# Side-chain replacements in a nanobody against a bacterial DUF1326 protein

The target is a bacterial DUF1326 domain-containing protein, or possibly one domain of it: MTDPGWAMKGELVLSCNCTVFCPCVLSLGSHPPTEGYCQTWAGFRIDAGHFGEVDLSGLNLGLIMEIPGYMSRGNWTAGLFIDIRASVYAVKALTKIFTGKAGGTTSLLSILVGKFLGVEQVPITYETRDKTRIFQIPKIIDGAVTPIAGKDRDKDTVITNSEYWIAPEIIVARSDKSKMRAFGRNWNFAGRSAEICKLDWRGP

The starting binder is a nanobody (VHH): QVQLVESGGGLVQPGRSLRLSCAASGYILRGSYVAWYRQAPGKQRELVASIFGEDLTKYADSVKGRFTISRDNGKNTVYLQMNSLKPEDTAVYYCNVGPGRYWGQGTQVTVSS

Predicted complex (target, then binder):
Amino acid sequence: MTDPGWAMKGELVLSCNCTVFCPCVLSLGSHPPTEGYCQTWAGFRIDAGHFGEVDLSGLNLGLIMEIPGYMSRGNWTAGLFIDIRASVYAVKALTKIFTGKAGGTTSLLSILVGKFLGVEQVPITYETRDKTRIFQIPKIIDGAVTPIAGKDRDKDTVITNSEYWIAPEIIVARSDKSKMRAFGRNWNFAGRSAEICKLDWRGP
Amino acid sequence: QVQLVESGGGLVQPGRSLRLSCAASGYILRGSYVAWYRQAPGKQRELVASIFGEDLTKYADSVKGRFTISRDNGKNTVYLQMNSLKPEDTAVYYCNVGPGRYWGQGTQVTVSS
Repeated sequence: MTDPGWAMKGELVLSCNCTVFCPCVLSLGSHPPTEGYCQTWAGFRIDAGHFGEVDLSGLNLGLIMEIPGYMSRGNWTAGLFIDIRASVYAVKALTKIFTGKAGGTTSLLSILVGKFLGVEQVPITYETRDKTRIFQIPKIIDGAVTPIAGKDRDKDTVITNSEYWIAPEIIVARSDKSKMRAFGRNWNFAGRSAEICKLDWRGP
Repeated sequence: QVQLVESGGGLVQPGRSLRLSCAASGYILRGSYVAWYRQAPGKQRELVASIFGEDLTKYADSVKGRFTISRDNGKNTVYLQMNSLKPEDTAVYYCNVGPGRYWGQGTQVTVSS
């Protein structure tokens, strides 16, 4: 193998501009998003992780993506925010992973992303209050994502056994707050599609 | 159970062509991420070509214009057409399906005069 072994376990939250739960997820990218394009931010909490000998545990990340049409047609634009606490080695490792250059789970990003806006190290918080995930990057992302309750109000609405590359189990959610301002973009997806997944990625 | 069967490798002279196949069972290749990697002796494994969705493809600079990745959804098979082969293309070629999840056993390609 050309790259060190890597793994990341934790949780992620994703918020987008779709007016219903994102069709891209269920169709594995073969159905267009509800608006004909997708704008998305995602927040990641790494509870345990490594890239070779580099420790990634305890770090948070943010990712923004613009998808001009069907997810599977590529030509995405992406930007990456890495926890201010990350070492130079962790920044390099995470950049490789999130640009699809480290193989494994994220390798498809290397074919999908056509334009990479860059990497910024910033303070990032990822908290859970009750069932709501609160993801914040000061002056950049102010997000709150809550699972949609099922018929049993103590349980979430969940898609299971999915071939979606992000995770096989997807908590269907909605954004209570979803503001993002960075890279010349200014987004607000309050009331729109969101998802919460277990982060369990590895490579190469 | 997912199985990937690679075939089509062999010994060929420089300038000739080979077509590699990766046939899958237990996994639907339509719309999936599929990649060909290669590893030469003493070298690091490298991405050669990938295909995703309907027809999105990407190639390593070293093979652009010579190699073509394609998919036959009816046969649940991905191909790598390798034209104008060079000695530098000598390697074991691996099929990868479901980004990092499933790997074939590899097929040897040797380009030698």

The site centres on a helical stretch of the target that presents Ser107, Leu108, Ser110, Ile111 and Leu112. Around it lie Ser72, Arg73, loops bearing Gly104, Thr105 and Glu163, and the chain ends. Numbering is sequential along each chain and follows no antibody scheme. All structures and outcomes here are computational predictions, untested by experiment.

Initially, the nanobody's Tyr33 (CDR1) and Phe52, Leu56 and Lys58 (CDR2) gather around the target's Ile111. In CDR3, Pro99 rests on the target's Thr105 and Leu108, and Arg101 forms a salt bridge with its Glu163. Each step modifies the baseline, meaning the best design so far.

## 1. Y27F, F52I, L56V and P99T

With Y27F, F52I, L56V and P99T, the design ranks far worse than the start. The nanobody's Phe52 had covered the target's Met71, Ser72, Ile111 and Leu112, while Leu56 and Pro99 supplied further packing and Tyr27 only grazed the site. No reliable pose emerges, and the loss cannot be assigned to any one replacement.

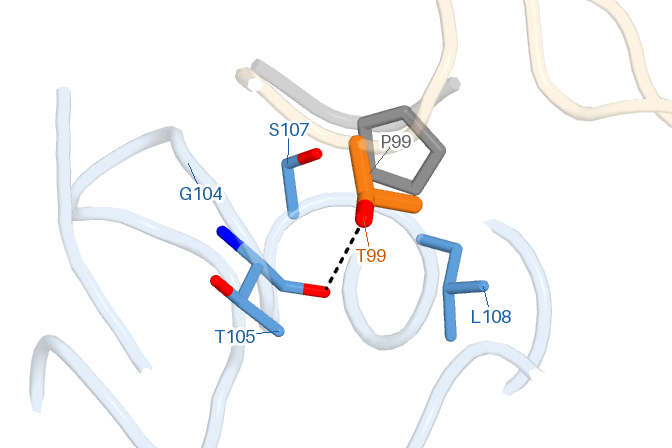
P99T beside the target's Gly104, Thr105, Ser107 and Leu108, with the old side chain gray, the new one orange and target residues blue. These views use one predicted model apiece and draw its polar contacts as dashes; the text goes by what most predictions agree on, which may be fewer bonds.

## 2. S50W, L56Y, K58N and G100H

The modelled interface deteriorates sharply under S50W, L56Y, K58N and G100H. In the baseline, Leu56 and Lys58 lie against the target's Ile111, and Lys58 hydrogen-bonds to the backbone of its Ser110. Shorter asparagine may not reach that far, and large rings replacing the small Ser50 and Gly100 may crowd the site, although the variant's placement is too uncertain to tell.

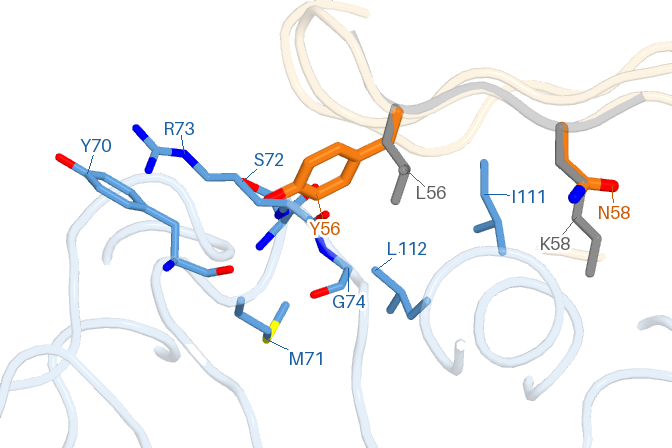
L56Y and K58N, overlaid on the earlier pose, near the target's Ser72, Arg73, Ile111 and Leu112.

## 3. Y27K and Y33F

Together, Y27K and Y33F rank better and become the baseline. Phe33 preserves the tyrosine's packing on the target's Ser107, Leu108 and Ile111, whereas Lys27 gives up a marginal contact with its Glu163. The nanobody's Phe52 now also reaches the target's Leu108, which may consolidate the hydrophobic centre.

However, Arg101 loses its salt bridge, Pro99 leaves the target's Leu108, and Gln44 leaves its Thr2. The contacts therefore explain the gain only partly.

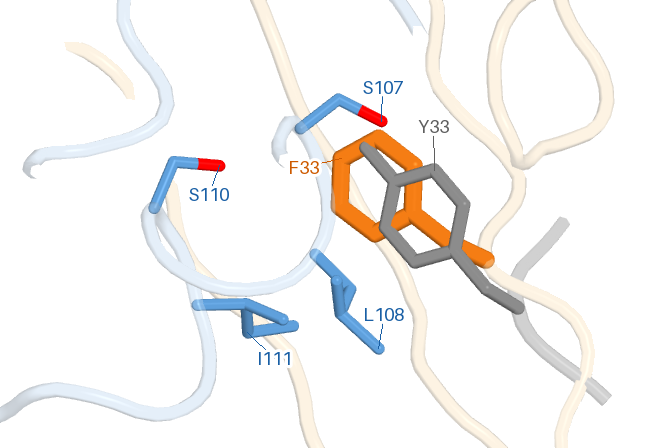
Y33F beside the target's Ser107, Leu108, Ser110 and Ile111.

## 4. P99T

Predicted affinity decreases with P99T alone. Like the proline, Thr99 packs on the target's Thr105, and it adds contact with Leu108 and a backbone-to-backbone hydrogen bond to Thr105. These additions do not account for a decline. One possibility is that proline's ring, which restricts backbone rotation, helps hold CDR3 in shape. Pro99 is retained.

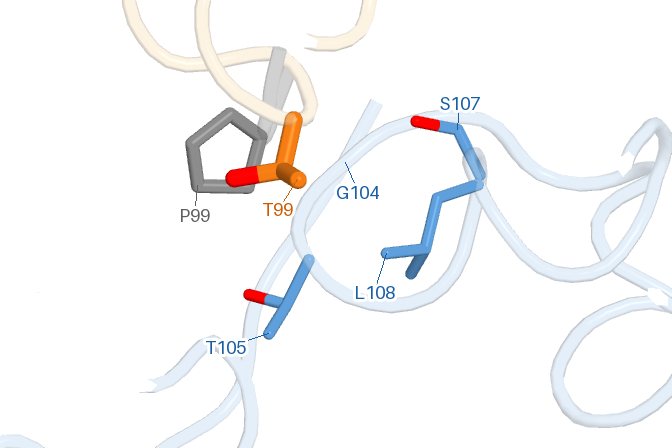
P99T near the target's Gly104, Thr105, Ser107 and Leu108.

## 5. L56T and G100L

The pair L56T and G100L is predicted to destabilize the complex severely, leaving no dependable pose. Threonine offers less hydrophobic surface than Leu56 did to the target's Ile111. Meanwhile, Gly100, which skirted the target's Gly104 and Pro204, acquires a side chain that may not fit. Either change could be responsible.

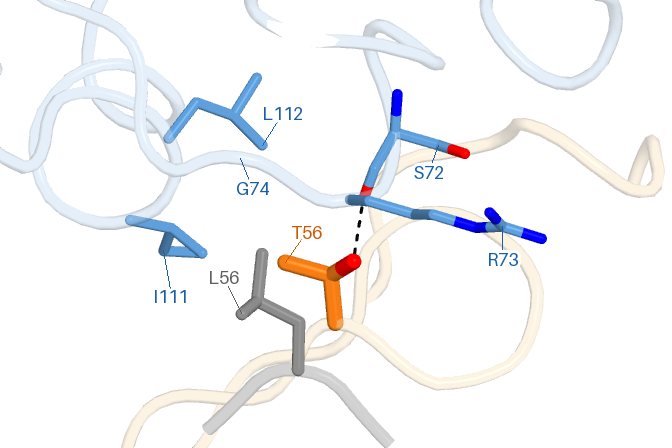
L56T among the target's Ser72, Arg73, Ile111 and Leu112.

## 6. L29T, F52Y, T57I and K58R

A variant carrying L29T, F52Y, T57I and K58R ranks far below the baseline and cannot be placed with confidence. The nanobody's Leu29 and Thr57 had little or no contact, so attention falls on the other replacements. Tyrosine brings a hydroxyl to a ring that lay against the target's Leu108, Ile111 and Leu112, and arginine may not reproduce Lys58's bond to the target's Ser110 backbone. Neither explanation is tested separately.

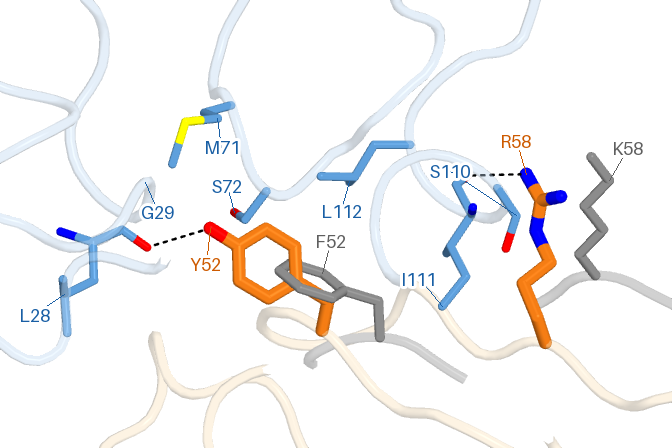
F52Y and K58R with the target's Met71, Ser72, Ser110, Ile111 and Leu112.

## 7. F33W and T57V

Combining F33W with T57V greatly decreases predicted affinity. Phe33 had fitted against the target's Ser107, Leu108 and Ile111, where tryptophan's double ring may be too large. Valine also removes the hydroxyl of Thr57, at the edge of the target's Ile111. With no credible pose, the two effects remain entangled.

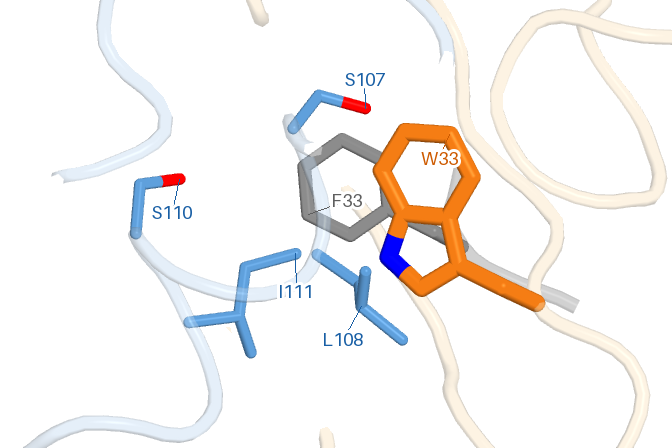
F33W next to the target's Ser107, Leu108, Ser110 and Ile111.

## 8. S50D

The single replacement S50D makes the modelled interface deteriorate drastically, and no well-defined pose remains. The nanobody's Ser50 only brushes the target's Ile111, but aspartate would put a negative charge beside that nonpolar side chain. The cost of stripping water from an unpaired carboxylate is a plausible cause. Even a lightly contacting position can thus be sensitive.

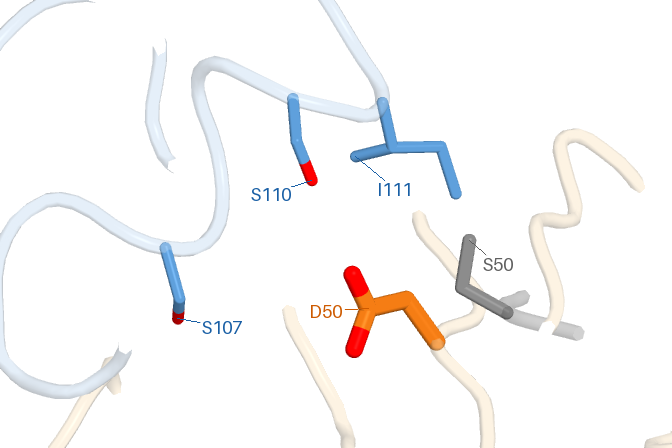
S50D near the target's Ser107, Ser110 and Ile111.

## 9. G98N

G98N is predicted to stabilize the complex and is carried forward. Gly98, in CDR3, had no persistent contact. Asn98 packs against the target's Gly104 and hydrogen-bonds both to that residue's backbone and to Ser107. The nanobody's Arg101 also gains a hydrogen bond to the backbone of the target's Pro204. An amide can both donate and accept hydrogen bonds, which probably suits the polar groups exposed where the target's loop meets the helix.

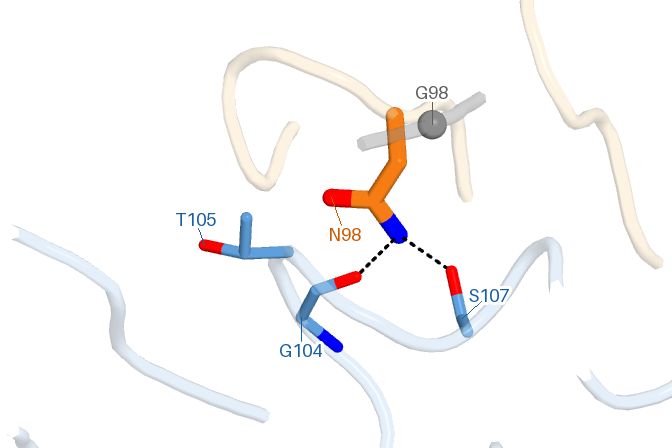
G98N beside the target's Gly104, Thr105 and Ser107.

## 10. F52P and L56Q

Introducing F52P and L56Q gives a design that ranks much worse, without a trustworthy pose. Both original side chains helped cover the target's Ile111. Proline removes the aromatic surface and may distort CDR2, while glutamine substitutes a polar group for leucine's hydrocarbon tip. The hydrophobic cover is probably eroded from both positions.

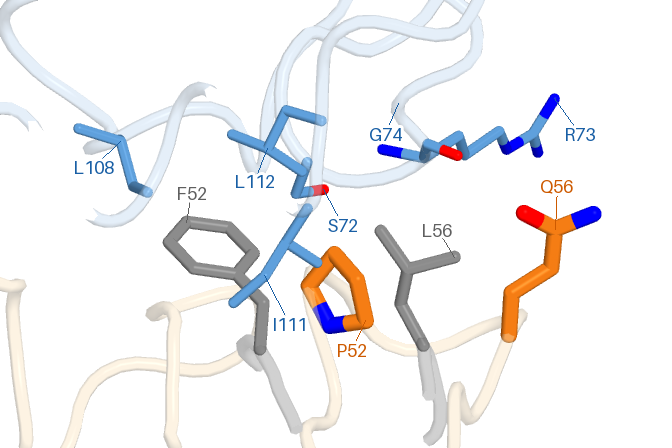
F52P and L56Q with the target's Ser72, Arg73, Leu108, Ile111 and Leu112.

## 11. F33I and L56W

Predicted affinity decreases steeply for F33I with L56W. Isoleucine lacks the flat face that Phe33 laid on the target's Ser107, Leu108 and Ile111, and tryptophan needs much more room than Leu56 beside Ile111. The new arrangement is unresolved, but since both replacements are hydrophobic, shape appears to matter as well as polarity.

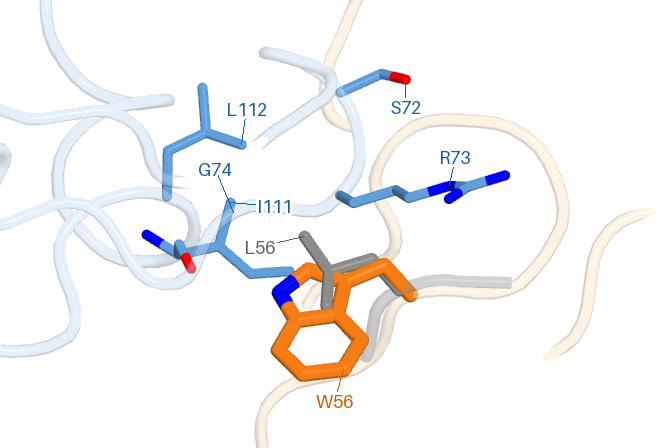
L56W, superimposed on the earlier pose, near the target's Ser72, Arg73, Ile111 and Leu112.

## 12. L29P, F33W, I51M and F52Q

The set L29P, F33W, I51M and F52Q is predicted to destabilize the complex strongly. It alters both phenylalanines on the target's helix, enlarging one and making the other polar. It also replaces Leu29, which by now packs on the target's Glu163, and Ile51, at the fringe of its Ile111. No convincing pose survives to separate these contributions.

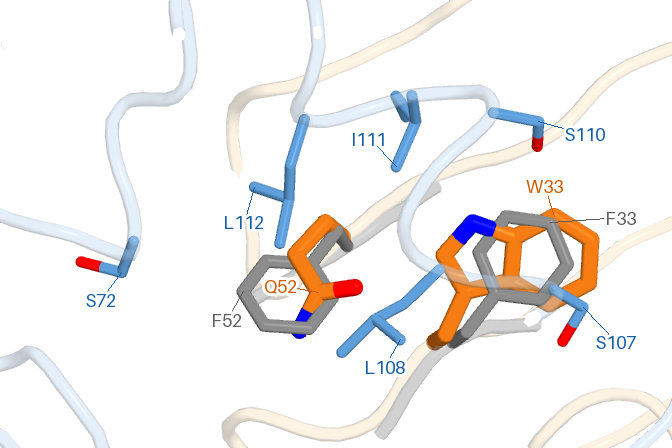
F52Q and F33W, mapped onto the earlier pose, with the target's Ser72, Ser107, Leu108, Ile111 and Leu112.

## 13. F52Y and T57A

When F52Y is paired with T57A, the modelled interface deteriorates greatly and the pose becomes uncertain. Thr57 scarcely meets the target's Ile111, whereas Phe52 spans its Ser72, Leu108, Ile111 and Leu112. As in step 6, the added hydroxyl may be unwelcome there, but both variants also change position 57, so tyrosine cannot be singled out.

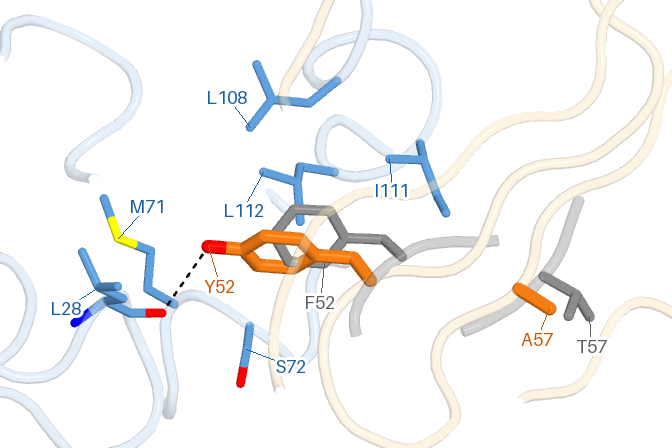
F52Y and T57A near the target's Ser72, Leu108, Ile111 and Leu112.

## 14. F52I

On its own, F52I ranks far worse, again with no reliable placement. Isoleucine is nonpolar, but its shorter, branched side chain probably cannot bridge the target's Ser72 and the leucines and isoleucine of its helix as the phenyl ring does. This replacement could have been sufficient to cause the decline in step 1.

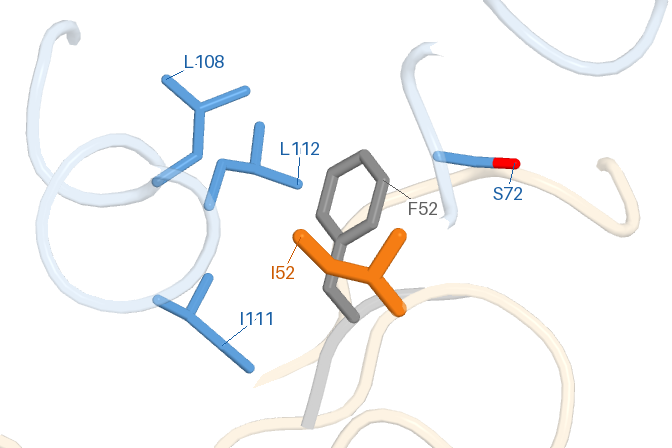
F52I against the target's Ser72, Leu108, Ile111 and Leu112.

## 15. K27Y, F33Y, E54R and D55N

The modelled interface improves with K27Y, F33Y, E54R and D55N, and all four enter the baseline. The first two reverse step 3, now with Asn98 present. Tyr27 packs on the target's Glu163, and Tyr33 keeps the ring's helix contacts while adding a hydrogen bond to the target's Ser107. Positions 54 and 55 make no lasting contact before or after, although their replacements remove negative charge from CDR2.

The pose also shifts. Framework residues Tyr37 and Gln44 meet the target's Pro204, and Tyr37 hydrogen-bonds to the target's Gly104 backbone as Asn98 releases it. Phe52 leaves the target's Leu108, and Lys58 loses its bond to the target's Ser110. No single replacement can be credited for the net gain.

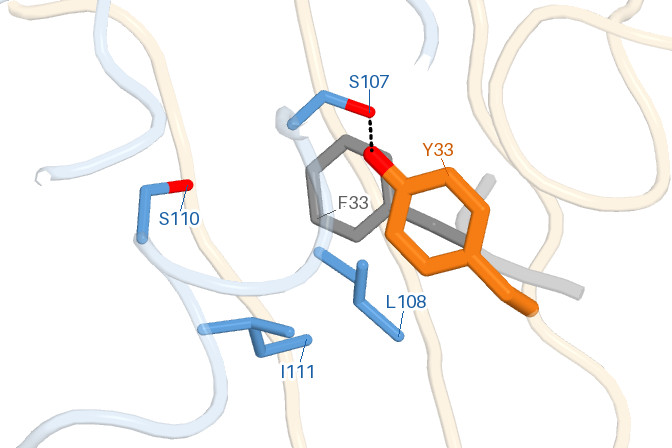
F33Y beside the target's Ser107, Leu108, Ser110 and Ile111.

## 16. Y33I, G53D, T57N and K58Y

With Y33I, G53D, T57N and K58Y, predicted affinity decreases sharply and no pose is well supported. Isoleucine removes Tyr33's ring and its hydrogen bond to the target's Ser107. Aspartate adds charge where Gly53 just meets the target's Ser72, and the other replacements alter residues bordering its Ile111. Any of these could contribute, and the baseline stands.

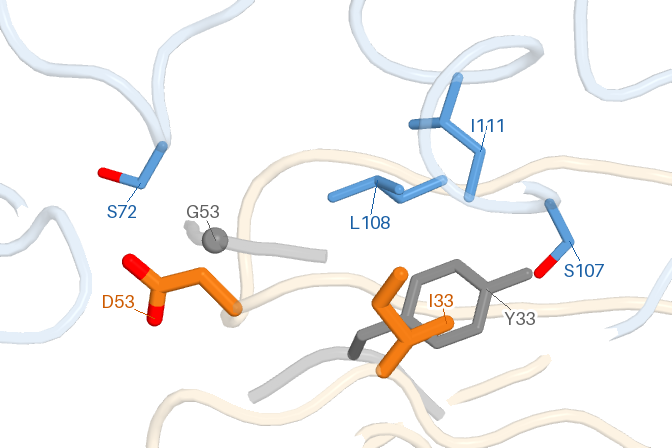
Y33I and G53D with the target's Ser72, Ser107, Leu108 and Ile111.

## The resulting design and the demands of the site

The best design overall comes from step 15: QVQLVESGGGLVQPGRSLRLSCAASGYILRGSYVAWYRQAPGKQRELVASIFGRNLTKYADSVKGRFTISRDNGKNTVYLQMNSLKPEDTAVYYCNVNPGRYWGQGTQVTVSS

It differs from the start only by E54R, D55N and G98N, yet ranks far better and has a confidently predicted interface.

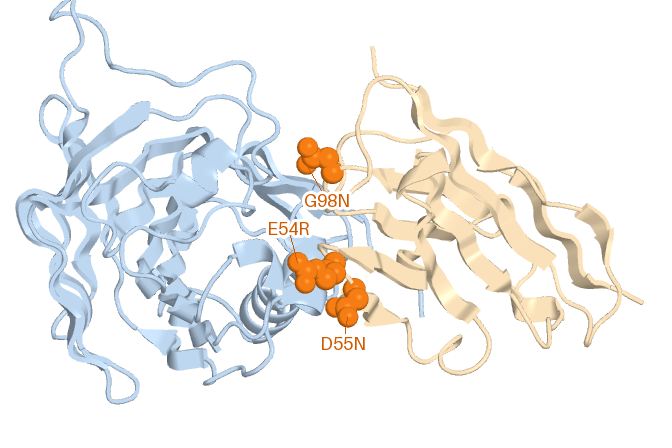
The final complex, with the target pale blue, the nanobody pale orange and side chains that differ from the start shown as orange spheres.

The predictions favor a closely fitted hydrophobic cover over the target's Leu108, Ile111 and Leu112. On the nanobody, this means phenylalanine at 52 and a single aromatic ring at 33, either phenylalanine or tyrosine. Leu56 and Lys58 complete the cover, although neither was varied alone. Proline is preferred to threonine at 99, beside the target's Thr105.

At the rim, the predictions favor polar partners. In the final model, the nanobody's Asn98, Arg101 and Tyr102 bond to the target's Glu163, with Tyr27 packed against it, while framework residues Tyr37, Gln44 and Arg45 engage the target's Pro204.

The clearest replacements to avoid are isoleucine at 52 and aspartate at 50. Tryptophan or isoleucine at 33, other residues at 52 and 56 to 58, and bulk at 50 or 100 also accompany large predicted losses, though only in combination with other changes.